# Mutating a minibinder against prophage P2a protein 10

Target sequence: MILKLKYYREAMNLTQEELARHAKVSVAMVQSMENGRRKGSTDTILKLSDALNVTVDDLLRGNNMTISHKKETSK

Starting binder sequence: MSRRERVERELERFIREVERRVENDPSFSKEELQRANREFLEKVFSELSKKDAREIMRKFWHRFQRMSELLQ

A model of the two together, with the target as the first chain:
Amino acid sequence: MILKLKYYREAMNLTQEELARHAKVSVAMVQSMENGRRKGSTDTILKLSDALNVTVDDLLRGNNMTISHKKETSK
Amino acid sequence: MSRRERVERELERFIREVERRVENDPSFSKEELQRANREFLEKVFSELSKKDAREIMRKFWHRFQRMSELLQ
């Protein structure tokens, strides 16, 4: 499973440390999830979505799912 | 008026309305704030260069963060 975590973090211009602090997760967890080494628990994904101010669906829809969604909603 | 200035003015009006709802509408939810932030991000990155969009997102992120904390 690939999350758009790095995309949203960089779009908000946040460091991994800043994101981890706001989400109340370890920096190591953020790093592992961005590298794809760990997928993270549902609770961790919820905390990250809250800190980035996006929905869980936004994070899970990643690169490809977001692109497909764009085509459907572009009118 | 430049495209960036027009977009920033539209975004300022948008975020002020979101802030007003957070302050005055007890039914305004965290999910609605998240949706508003996604709309904000989409507009910014669709209309401006990546560099300008990132500058604007960082500037306004603090306002969304503050609103998120108020809704907790």

Our target was prophage P2a protein 10, a Cro/CI family transcription regulator from Lactobacillaceae, and our binder was a helical miniprotein of 72 residues. Every structure and effect here was computed, not measured, with each effect obtained by comparing the scores of predicted interfaces.

Let us look at the site. The target offered a largely nonpolar patch made of Tyr8, Ala11, Met12 and Leu14, with His22 nearby. It also presented a loop running from Asn53 to Thr55, and the acidic residues Glu18, Asp50 and Asp58.

The starting binder met this surface with its second and third helices. Its Leu41, Phe45, Met57 and Trp61 covered the nonpolar patch, its Gln34 and Asn37 lay along the loop, and its Lys30, Arg38 and Arg58 paired with the acids. Each candidate was made from the best design so far, the current lead, and compared with it.

## R38P + Q65I

We begin with R38P in helix 2 and Q65I in helix 3, a pair whose predicted effect was negative. In the starting binder, Arg38 had formed a hydrogen bond with the target's Tyr8 and a salt bridge with its Asp58, while Gln65 had hydrogen-bonded to the target's His22. The candidate could not be placed reliably on the target. Neither new side chain could supply those bonds, and proline tends to disrupt helices, but this comparison could not divide the blame. The starting design remained the lead.

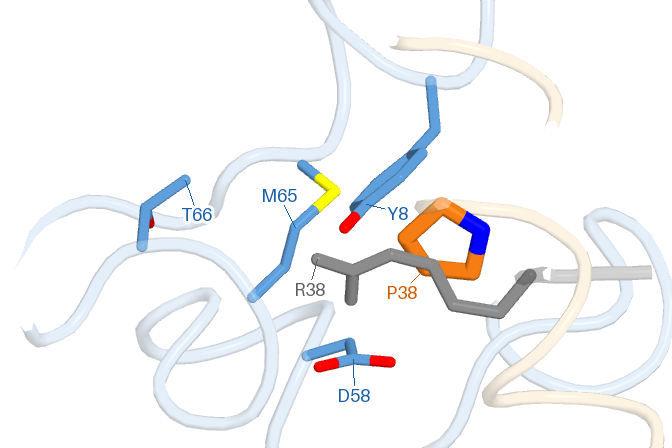
R38P with the target's Tyr8, Asp58, Met65 and Thr66, showing the old side chain in gray, the new one in orange and target residues in blue. Throughout, dashed lines are the polar contacts of just the one model drawn; the description keeps to bonds found in a majority of the models.

## V44A

With V44A, in helix 2, the modelled interface improved. Neither valine nor alanine kept up any contact with the target. The differences appeared elsewhere: the binder's Trp61 now also rested against the target's Leu52, and its Gln65 lost the hydrogen bond to the target's His22. Alanine is smaller than valine and better suited to a helix, so it may have let the binder settle more comfortably. This candidate became the current lead.

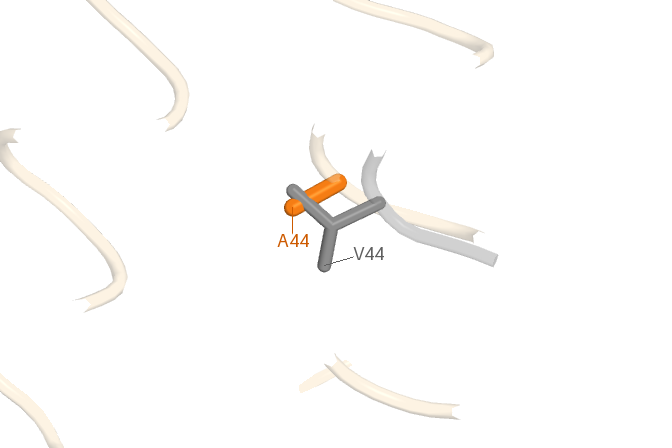
V44A on the binder, with no target residue near enough to be drawn.

## W61S

The candidate carrying W61S, in helix 3, was predicted to bind far worse. Consider how much the tryptophan had covered: Met12, Leu14, His22, Ala51 and Leu52 of the target. With serine, no dependable arrangement of the complex emerged. A small polar side chain presumably could not replace a broad ring system lying across mostly nonpolar groups, and the lead kept Trp61.

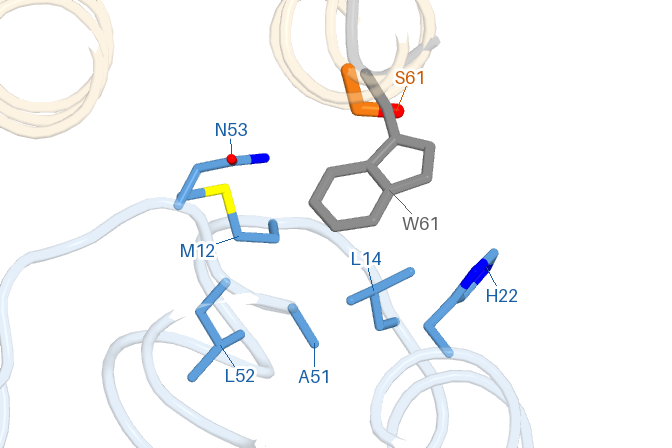
W61S, with the variant laid onto the earlier design's pose beside the target's Met12, Leu14, His22, Ala51, Leu52 and Asn53.

## Q34I + F45L

Next came Q34I and F45L, both in helix 2, and predicted binding was much weaker. The binder's Gln34 had lain along the target's Asn53, Val54 and Thr55, hydrogen-bonding to Asp50 and to the Val54 backbone. Its Phe45 had covered the target's Ala11.

The new complex was too uncertain for us to read its contacts. Isoleucine has no polar group and branches close to the backbone, while leucine offers less surface than phenylalanine, so either mutation might have been costly. Neither was kept.

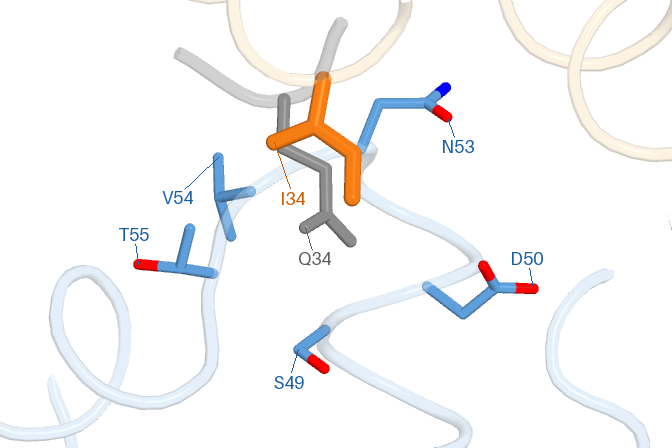
Q34I among the target's Ser49, Asp50, Asn53, Val54 and Thr55.

## Q34R

Q34R on its own was inferior to the current lead by the score. The arginine still lay along the target's loop and formed a salt bridge with its Asp50, but the hydrogen bond to the Val54 backbone disappeared. Farther away, the binder's Leu41 lost contact with the target's Met12, and its Trp61 with the target's Leu52. The longer side chain may have disturbed the overall fit by more than a charge pair could repay. The lead was unchanged.

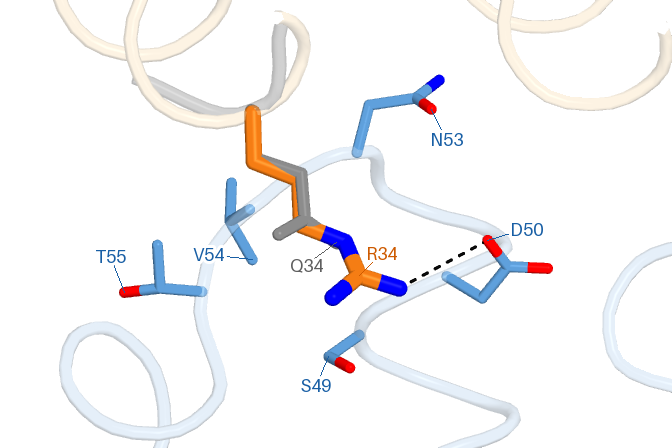
Q34R beside the target's Ser49, Asp50, Asn53, Val54 and Thr55.

## F40M

The mutation F40M, in helix 2, had a large positive predicted effect. Position 40 made no lasting contact with the target as either residue, yet the interface shifted. The binder's Arg54 came to rest on the target's Ala11, and its Phe64 on the target's Asn53. The binder's Trp61 traded its contact with the target's Leu52 for a hydrogen bond to the backbone of the neighbouring Ala51.

One reading is that flexible methionine allowed the binder's helices to sit together in a way that the rigid ring had hindered. The current lead now carried V44A + F40M.

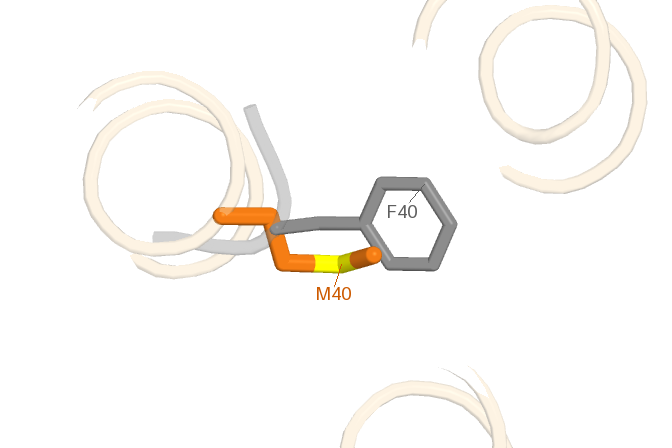
F40M on the binder, with no target residue within drawing range.

## W61T

When W61T was introduced, the modelled interface deteriorated sharply. In the lead, the tryptophan had touched the target's Met12, Leu14 and His22 and hydrogen-bonded to the backbone of its Ala51. The threonine candidate had no trustworthy placement. Threonine offers a methyl group and a hydroxyl, but it was probably too short to reach those partners, and it was set aside.

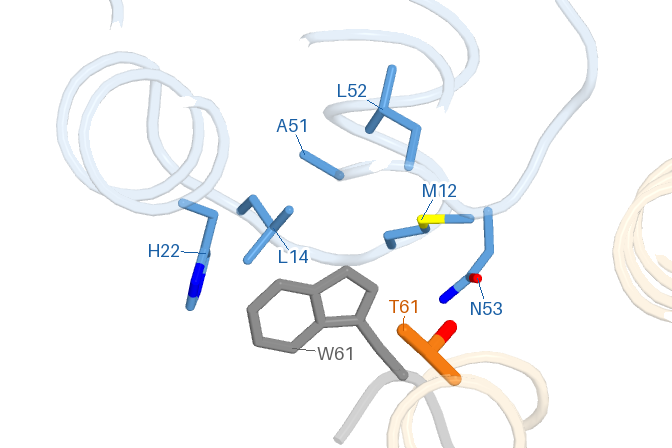
W61T facing the target's Met12, Leu14, His22, Ala51, Leu52 and Asn53.

## F14E

Over in helix 1, F14E gave a candidate that was predicted to bind better. Neither side chain steadily engaged the target, and the only change at the interface was that the binder's Met57 came away from the target's Met12. The contacts therefore did not explain the gain, which may have arisen within the binder's own fold. F14E joined V44A and F40M in the current lead.

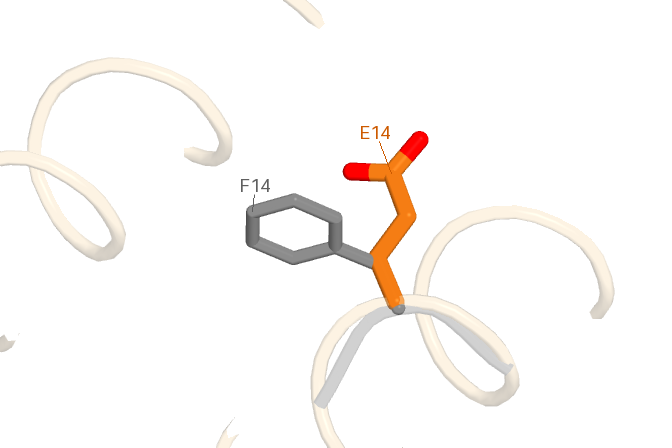
F14E on the binder, with no target residue close enough to appear.

## W61I

With W61I, the candidate was far inferior by the score. No reliable binding geometry was found, so nothing could be seen to replace the tryptophan's contacts with the target's Met12, Leu14, His22 and Ala51. Notice that isoleucine is thoroughly hydrophobic. Taken with serine and threonine, it suggested that this position needed the size and flat shape of the indole, and perhaps its hydrogen-bond donor too. Trp61 stayed.

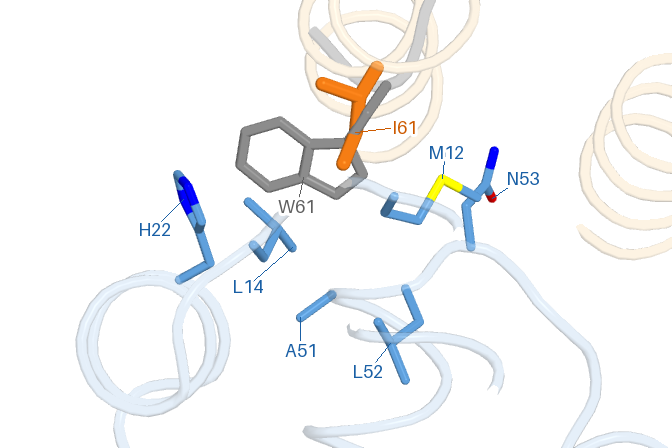
W61I with the target's Met12, Leu14, His22, Ala51, Leu52 and Asn53.

## F64K

F64K, in helix 3, made predicted binding much weaker. Lysine lay against the target's Asn53 as phenylalanine had, and the binder's Met57 even regained the target's Met12, so the contacts alone did not account for the drop. An aromatic face may have covered the asparagine's flat amide better than a mobile, charged chain did, or it may have supported the binder's own packing. The lead retained Phe64.

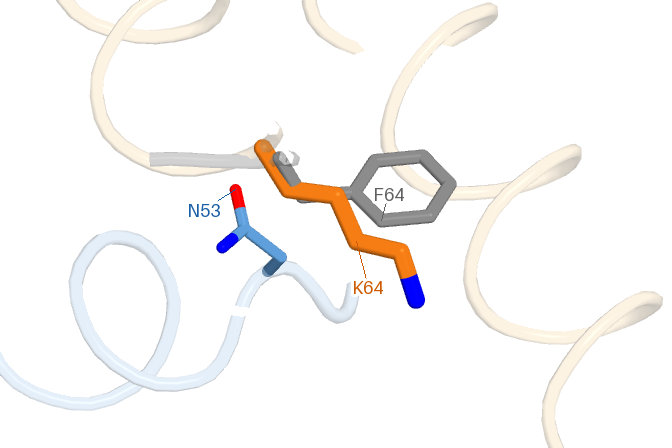
F64K next to the target's Asn53.

## S49P

After S49P, the modelled interface was about as good as before. This binder position sat in the loop between helices 2 and 3, and neither residue held a contact with the target. Loops often accommodate proline more readily than helices do, which may be why it was tolerated. It was not carried forward.

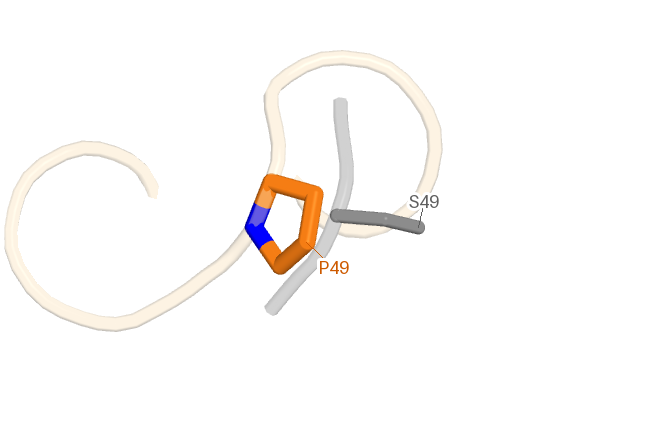
S49P on the binder, with no target residue near enough to be shown.

## Q65I

Q65I, this time alone, had essentially no predicted effect. In the current lead, the glutamine touched the target's Ala51 and hydrogen-bonded to its Asn53. Isoleucine kept the former contact and gave up the latter, so that bond appeared to be worth little. This also made R38P the likelier cause of the loss in our first candidate, although the surrounding sequence had since changed. The lead stayed as it was.

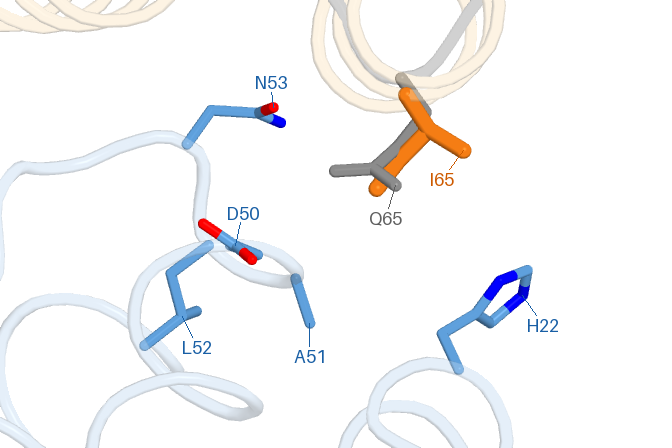
Q65I near the target's His22, Asp50, Ala51, Leu52 and Asn53.

## Q34A

The Q34A candidate was level with the current lead by the score. Glutamine had spanned the target's Asn53, Val54 and Thr55 and hydrogen-bonded to the Val54 backbone, whereas alanine touched only Val54. So a well-connected side chain could be trimmed at no evident cost, perhaps because alanine's preference for helices offset the lost contacts. The lead kept Gln34.

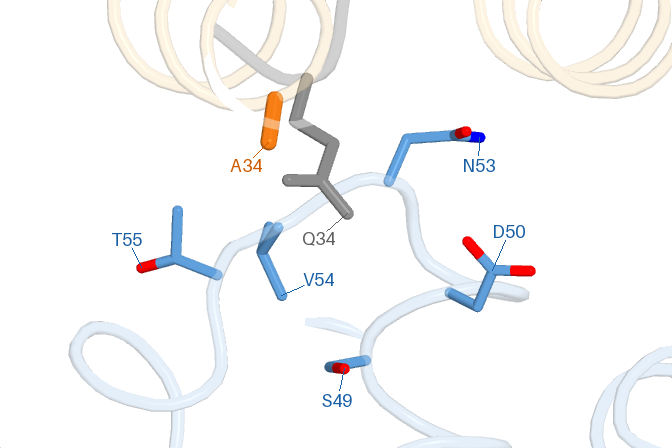
Q34A alongside the target's Ser49, Asp50, Asn53, Val54 and Thr55.

## R38Y

For R38Y, the predicted effect was negative. Arginine had leaned on the target's Tyr8 and Asp58, with a hydrogen bond to the first and a salt bridge to the second. The new tyrosine preserved only the packing against Tyr8. We can infer that this corner of the target preferred a long, positively charged donor to a neutral ring. Arg38 remained in the lead.

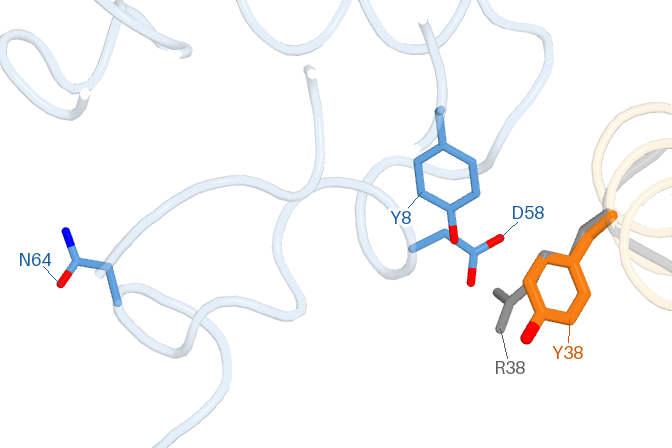
R38Y with the target's Tyr8, Asp58 and Asn64.

## R35M + Q65S

Combining R35M in helix 2 with Q65S in helix 3 gave stronger predicted binding. Position 35 had no persistent partner on the target before or after. At position 65, serine kept the hydrogen bond to the target's Asn53 while letting go of its Ala51. A short side chain might have made that bond with less loss of freedom, but neither mutation was tested alone, so the credit belonged to the pair. Both entered the current lead.

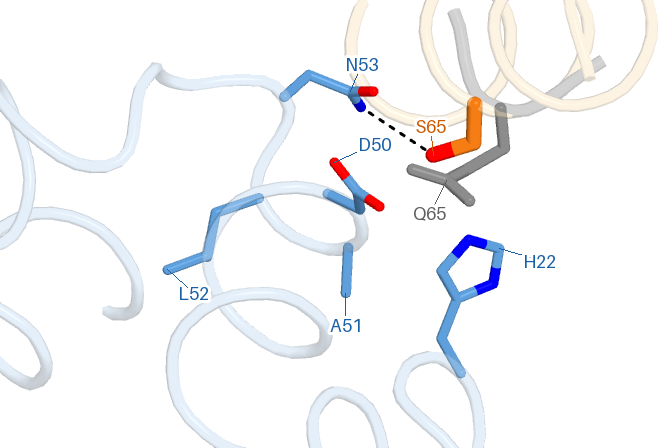
Q65S beside the target's His22, Asp50, Ala51, Leu52 and Asn53.

## S65H

On that lead, S65H was predicted to bind worse. The serine's hydrogen bond to the target's Asn53 vanished, and histidine merely grazed the target's His22, Ala51 and Asn53. Remember that isoleucine had given up a bond to Asn53 without penalty, so the missing bond was unlikely to be the whole story. The rigid ring may also have fitted poorly. Ser65 was retained.

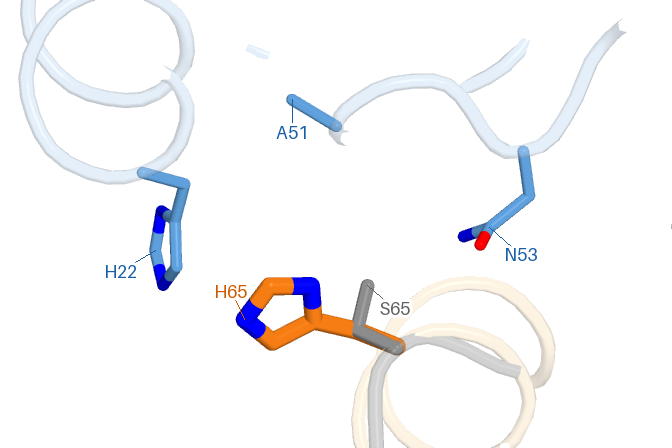
S65H among the target's His22, Ala51 and Asn53.

## E31R

The charge reversal E31R, in helix 2, left predicted binding about the same. Glutamate and arginine each only brushed the target's Thr55. Despite the acidic residues around the site, the added positive charge found no salt bridge, which probably explained the indifference. The mutation was not adopted.

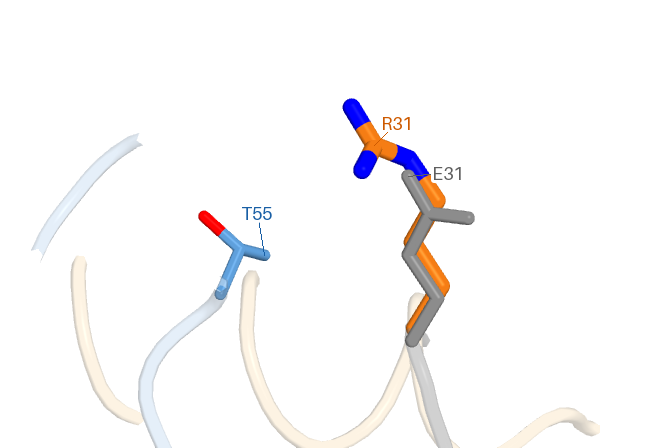
E31R near the target's Thr55.

## Q34R + A44V

With Q34R and the reversion A44V together, the modelled interface deteriorated greatly. The binder's Arg34 again lay along the loop and paired with the target's Asp50, without the hydrogen bond to the target's Val54 backbone. Position 44 still had no regular contact. Arginine at 34 and valine at 44 had each been the poorer choice earlier, so both plausibly contributed, though their shares here were unknown. The current lead stood.

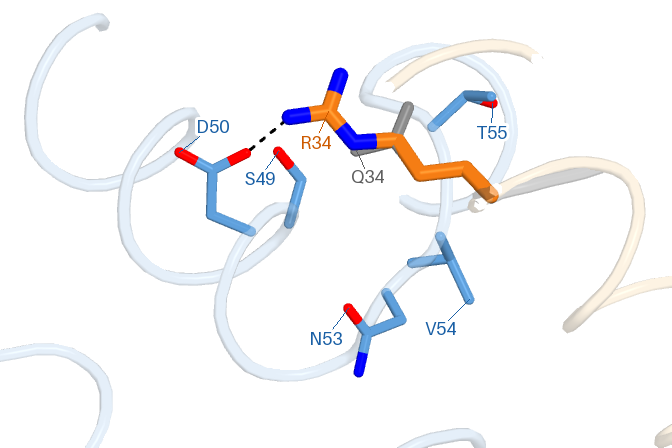
Q34R with the target's Ser49, Asp50, Asn53, Val54 and Thr55.

## F14E + R35M + F40M + V44A + Q65S

The best design overall carried these five mutations. It was predicted to bind far better than the starting design, and its interface was modelled with confidence.

Final binder sequence: MSRRERVERELEREIREVERRVENDPSFSKEELQMANREMLEKAFSELSKKDAREIMRKFWHRFSRMSELLQ

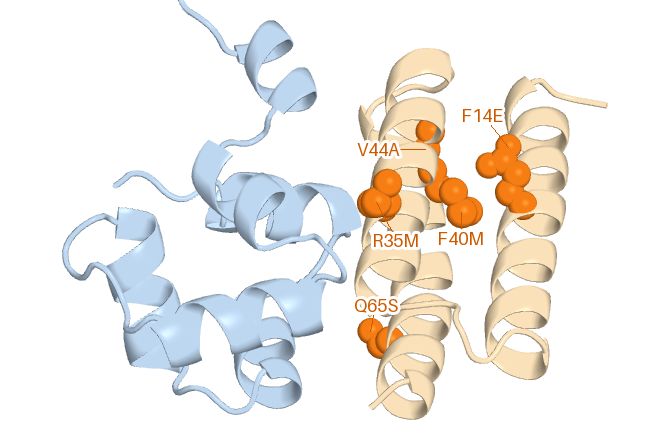
The whole final complex, with the target in pale blue, the binder in pale orange and the side chains that differ from the start as orange spheres.

So what did this target want from a binder? Most clearly, the predictions favored aromatic side chains on helix 3: Trp61 across the target's Met12, Leu14 and His22, and Phe64 against its Asn53. On helix 2 they favored Arg38, which engaged both Tyr8 and Asp58 of the target.

Around these, the binder's Leu41 and Phe45 supplied nonpolar cover, its Asn37 and Arg54 hydrogen-bonded to the target's backbone, and its Lys30 and Arg58 paired with the target's Asp50 and Glu18. None of these was mutated alone, so their importance rested on the modelled contacts.

The predictions also favored Met40, Ala44 and Glu14, binder residues with no sustained contact with the target, and Met35 with Ser65 as a pair. Position 34 accepted glutamine or alanine, and positions 31 and 49 were indifferent to the mutations tried. They argued against smaller, nonaromatic residues at 61, lysine at 64, tyrosine and probably proline at 38, arginine at 34 and histidine at 65.